Side-chain changes in a minibinder against Kocuria D-ribose pyranase

The surface that the binder covers on D-ribose pyranase from Kocuria combines a partly acidic helix, a neighbouring loop with exposed backbone, and the aromatic C-terminus. The binder is a 64-residue pair of helices. All structures and outcomes described here are computed predictions, untested by experiment.

Target sequence: MLKRRILNPELNRRLSLLGHTDLTFLVDAGMPLPVSDAVVDLTLVAGIPRFVDVYAAVTEALQIEGATVAQEARGGAAEQWWSDLACPVQEVPHEELKTMLARAKLIVRTGECTPYANIALRSGVPF

Starting binder: NRLREELERERELYQRHRREYLRQMRKVVAGGGKGEEKLAELKEKFQYYKARYIRALEEYKRSQ

On the target, the helix presents V52, D53, Y55, A56, T59 and E60, with W81 nearby, and the loop runs from S83 to A86. The binder's first helix lies along the target helix, and both binder helices reach the loop and the target's terminal F127. Each step mutates the working design, meaning the best so far, and is compared with it.

Step 1. R26M replaces a binder arginine that packs against target V52 and D53 and forms a salt bridge with D53, although it also lies near the like charge of target R4. With R26M, the binder is predicted to bind less tightly. No reliable pose emerges, but losing the salt bridge plausibly costs more than relieving the repulsion saves.

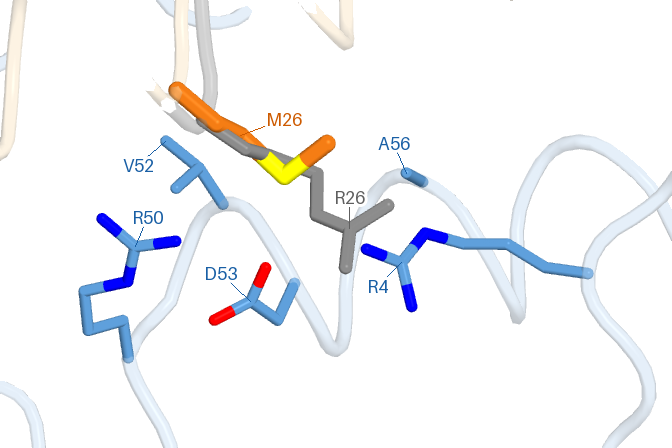
R26M beside target R4, V52 and D53, with the old side chain in gray, the new one in orange and target residues in blue. The close-ups each come from a single predicted structure, whose polar contacts are dashed; only those that persist from model to model count as bonds in the text.

Step 2. R18Y/L22M/M25I/K61R alters binder residues that contact target T59 and D84 (R18), Y55, A56 and D84 (L22), W81 (M25) and F127 (K61). Introduced into the working design, the set produces a large loss in predicted binding. The variant has no dependable placement. Tyrosine cannot reproduce the salt bridge from R18 to D84, though any of the mutations may contribute.

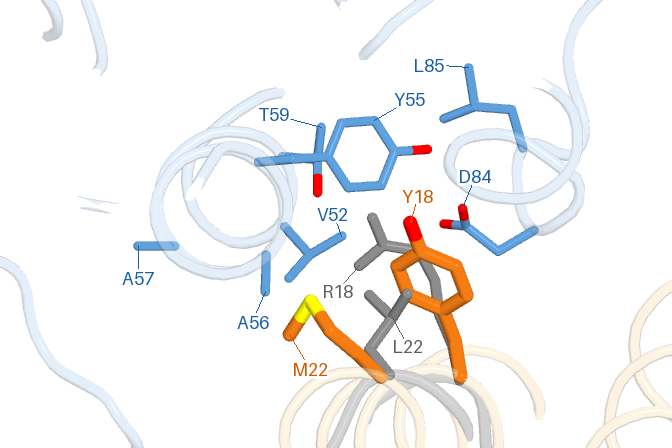
R18Y and L22M, laid onto the earlier design's pose, near target Y55, A56, T59 and D84.

Step 3. R4N/R26I/A30I/Y60Q removes the binder's salt bridge to target D53 and the tyrosine resting on target F127; binder R4 and A30 only graze target F127 and R50, respectively. Carrying these mutations, the binder is expected to bind less readily. Its position is uncertain. The result agrees with step 1 on the value of a charge at 26, without isolating it.

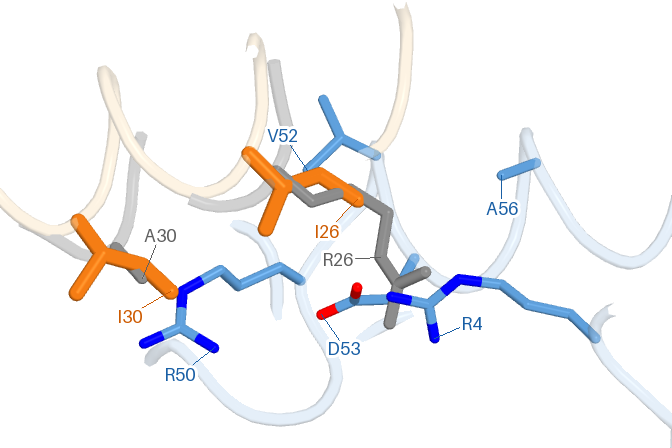
R26I and A30I near target R50, V52 and D53.

Step 4. In L7I/R11H/L22E/F46I, binder L7 packs on target F127, R11 brushes Q63, L22 covers Y55, A56 and D84, and F46 also meets D84. Were the binder to take on these mutations, the predicted result would be a severe loss of binding. No trustworthy pose is found. L22E is a reasonable suspect, since it would put a carboxylate against a nonpolar patch and beside acidic D84.

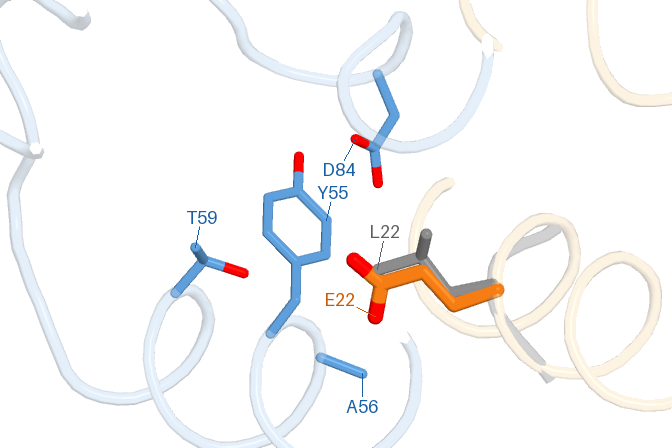
L22E near target Y55, A56, T59 and D84.

Step 5. L7I/Y14F/K43Q/K50N changes binder Y14, which hydrogen-bonds to the backbone of target D84 and A86, and K50, which does so at S83 and L85. Binder L7 contacts target F127, and K43 just reaches S83. With this set, the binder appears in the prediction to bind far less tightly, and its placement is unresolved. Phenylalanine lacks the hydroxyl and asparagine lacks lysine's reach and charge, so the hold on the loop may fail from both sides.

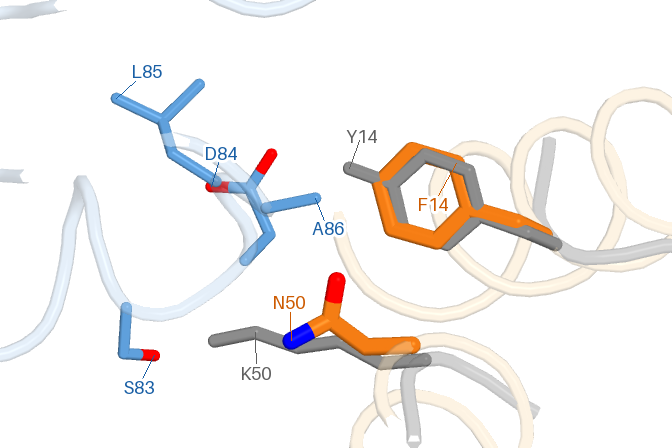
K50N and Y14F, laid onto the earlier design's pose, beside target S83 to A86.

Step 6. F46L replaces the binder phenylalanine that packs against target D84. Introduced into the working design, it produces a large gain in predicted binding and is carried forward. Leucine keeps the D84 contact, while binder Q47 gains a hydrogen bond to the backbone of target S83 and M25 now touches target V52. The smaller side chain probably lets the helices settle more closely around the loop. Isoleucine here is part of the losing set in step 4, where its own effect cannot be separated.

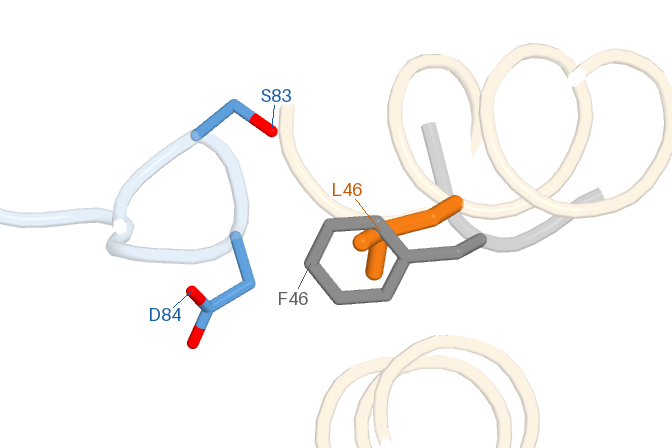
F46L beside target S83 and D84.

Step 7. Y21R/L22F/L46Y/K50Q acts around the target loop. Binder Y21, L22 and L46 all contact target D84, with L22 also on Y55 and A56, while Y21 and K50 supply hydrogen bonds to the loop. So mutated, the binder is predicted to bind much less readily. No convincing pose remains. Added bulk at 22 and 46 and lost charge at 50 are all possible causes.

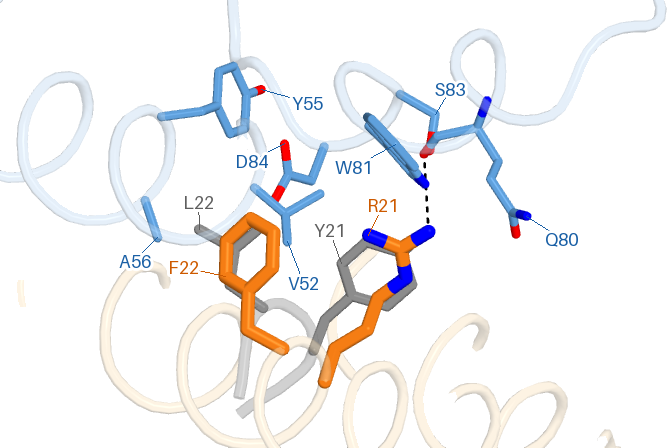
L22F and Y21R near target Y55, A56, W81 and D84.

Step 8. R26M is tried in the design containing L46, where binder R26 still packs on target V52 and pairs with D53. Were the binder to adopt it, the computed result would be a loss of binding. This time the methionine can be placed, against target R4, V52, D53 and A56. Broader packing apparently does not compensate for the missing salt bridge.

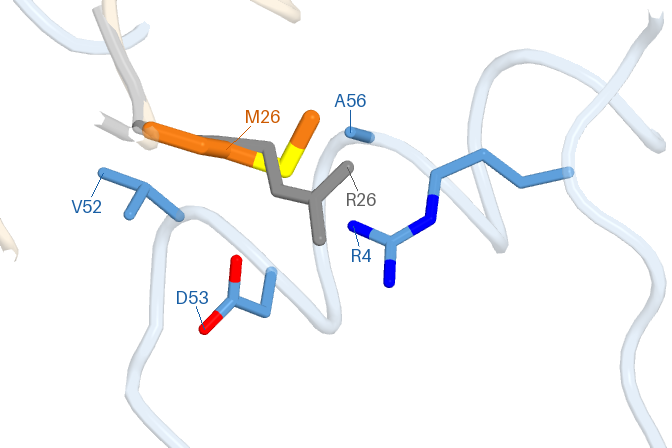
R26M among target R4, V52, D53 and A56.

Step 9. E20P changes a residue of the binder's first helix that has no persistent contact with the target. With E20P, the binder is predicted to bind about as tightly, and the working design is unchanged. Proline makes no contact either, although binder K50 gains packing on target L85. Proline usually disturbs a helix, so this tolerance deserves caution.

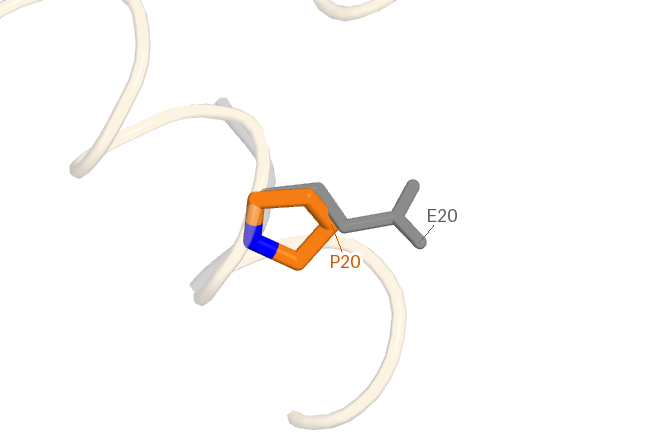
E20P, with no target residue close enough to be drawn.

Step 10. M25L replaces the binder methionine lying on target V52 and W81. Introduced into the working design, it produces no net change in predicted binding and is not retained. Leucine touches the same residues, suggesting that this patch accepts either medium-sized hydrophobic side chain.

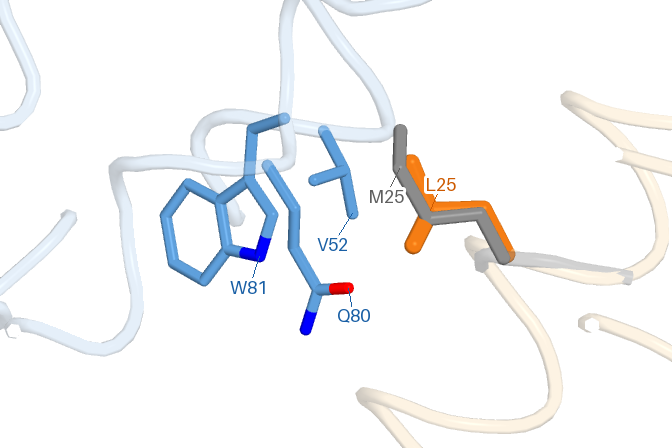
M25L near target V52, Q80 and W81.

Step 11. L7A/Q15R/E20P/K50R combines mutations at binder L7, which packs on target F127, at Q15 and E20, which lack stable contacts, and at K50, which bonds to the backbone of target S83 and L85. Carrying this set, the binder is predicted to bind more readily, and all four mutations enter the working design.

Binder R50 bonds to the backbone of target L85 and packs on L85 and A86. Binder R15 bonds to target Q63 and the L62 backbone, A7 still touches F127, and P20 makes no contact. Elsewhere, binder R11 and K43 gain hydrogen bonds to target Q63 and S83, respectively, and M25 reaches Y55. Binder Y21 loses its bond to target S83, and R18 and L22 stop packing on D84. The wider polar network may explain the gain, but no single mutation can be credited.

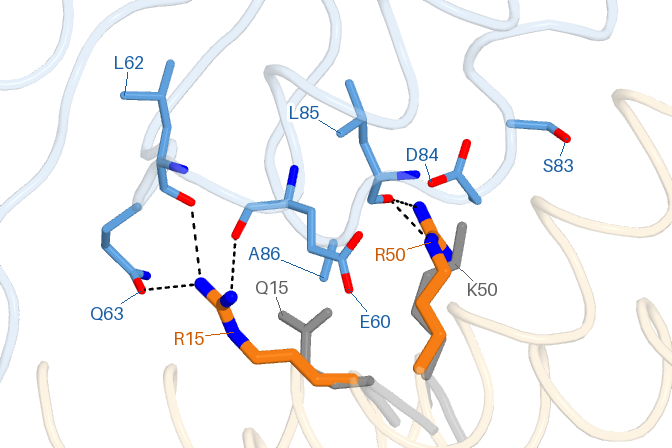
K50R and Q15R near target L62, Q63, L85 and A86.

Step 12. Y60H alters the binder tyrosine that rests on target F127. Were the binder to take it on, the expected result would be essentially no change in binding, so Y60 stays. Histidine scarcely reaches F127, and the salt bridge from binder R19 to target E60 disappears. Neither interaction seems decisive.

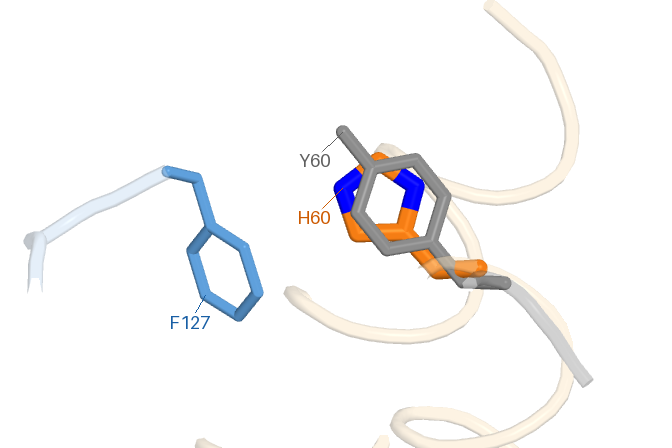
Y60H beside target F127.

Step 13. L22F enlarges the binder residue seated on target Y55 and A56. With L22F, the modelled binder appears to bind far less tightly. The ring keeps those contacts and adds target D84, but binder Y14 loses its bond to the A86 backbone, Y21 leaves D84 and M25 leaves Y55. Phenylalanine probably acts as a wedge, displacing its neighbours.

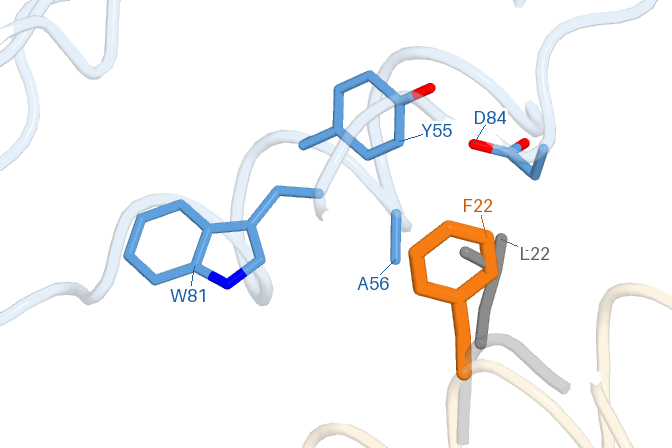
L22F among target Y55, A56, W81 and D84.

Step 14. A7V/Y21R/R50Q/I54V changes binder residues contacting target F127 (A7), D84 (Y21), L85 and A86 (R50), and A86 (I54). Introduced into the working design, the set produces a large drop in predicted binding, with no credible pose. As in step 7, arginine at 21 accompanies glutamine at 50, so their effects cannot be told apart.

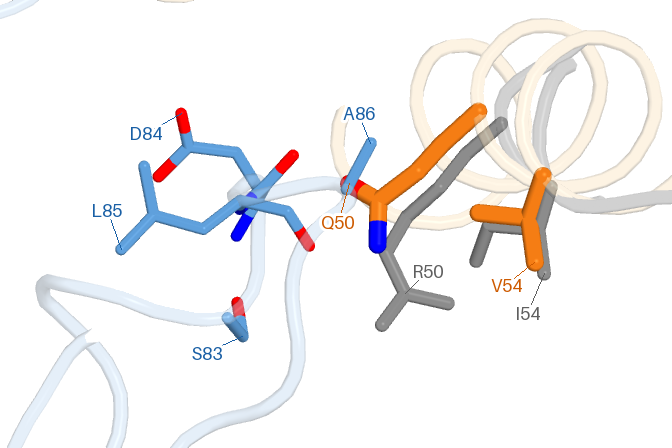
R50Q and I54V, laid onto the earlier design's pose, beside target S83 to A86.

Step 15. R15K replaces the binder arginine that hydrogen-bonds to target Q63 and the L62 backbone. The binder is now predicted to bind much as before, and R15 is kept. Lysine forms no lasting contact, which suggests that these bonds contribute little and weakens them as an explanation for step 11. The positive charge, common to both residues, could still matter.

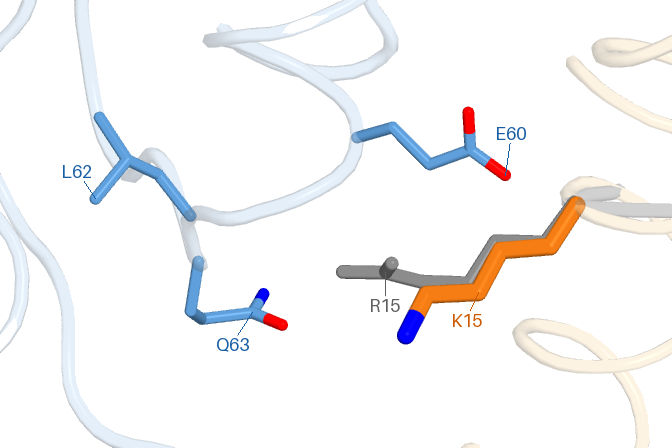
R15K near target E60, L62 and Q63.

Step 16. In A7K/L22V/R23G/A30S, binder A7 contacts target F127, L22 covers Y55 and A56, R23 has no regular partner, and A30 grazes target R50. Were the binder to accept these mutations, the predicted result would be a loss of binding.

Binder V22 touches target A56 and D84 but not Y55; G23 and S30 add nothing. Binder K7 hardly meets target F127, and binder R4, E8 and R11 lose it. New contacts from binder R15, R18 and Y21 to target E60, D84 and S83, respectively, do not compensate. Poorer coverage of Y55 and F127 may be responsible, as may glycine's low helix propensity.

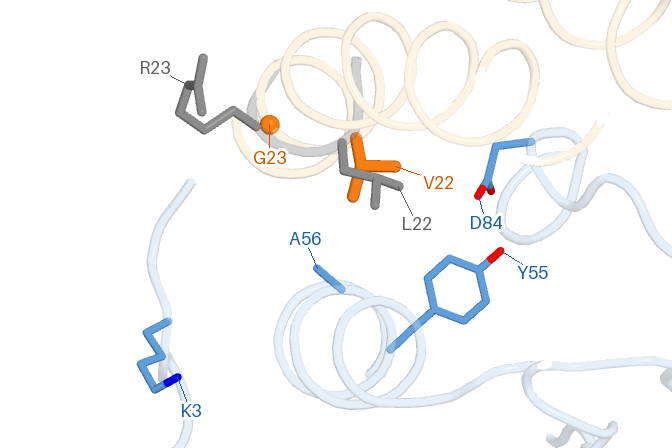
L22V and R23G near target K3, Y55, A56 and D84.

Step 17. R50M replaces the binder arginine that bonds to the backbone of target L85 and packs on L85 and A86. With R50M, the binder is predicted to bind far less tightly. Methionine packs on target D84, L85 and A86 but cannot donate the hydrogen bond. Binder M25 also leaves target V52 and Y55, and R15 loses its bond to Q63, despite some new contacts elsewhere. A long, positively charged donor seems necessary here, consistent with the losses in sets containing asparagine or glutamine at 50.

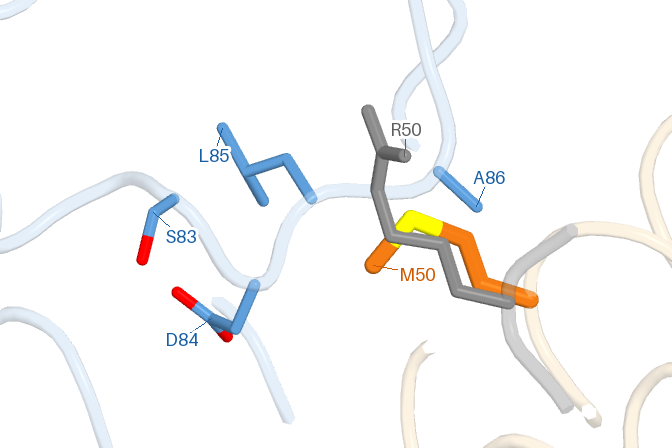
R50M beside target S83, D84, L85 and A86.

The best design overall is that of step 11, which carries L7A/Q15R/E20P/F46L/K50R. Its interface is confidently modelled, and its predicted binding is far better than that of the starting binder.

Final binder: NRLREEAERERELYRRHRRPYLRQMRKVVAGGGKGEEKLAELKEKLQYYRARYIRALEEYKRSQ

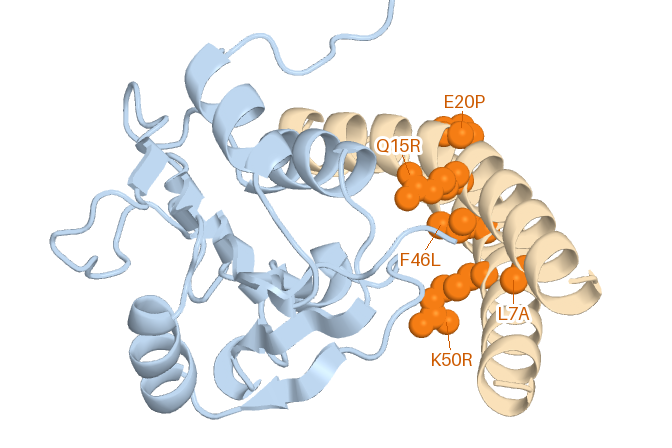
The final complex, with the target in pale blue, the binder in pale orange and side chains differing from the start as orange spheres.

The predictions favor a binder that holds the target's S83 to A86 loop through hydrogen bonds and closely fitted packing. The clearest preferences are arginine or lysine at binder position 50, bonded to the loop backbone, and leucine rather than phenylalanine at 46, against target D84. Binder Y14, donating to the same backbone, R18, paired with target D84, and Y21, packed on it, appear worth keeping, although none is tested alone.

Along the target helix, the predictions favor leucine at binder position 22 over Y55 and A56, methionine or leucine at 25 over V52 and W81, and arginine at 26 opposite D53. Binder positions 15, 20 and 60 tolerate the single mutations tried. The changes to avoid are phenylalanine at 22 or 46 and the exchange of charge for hydrophobic packing at 26 or 50, since a side chain that touches more of this target can still lower predicted binding.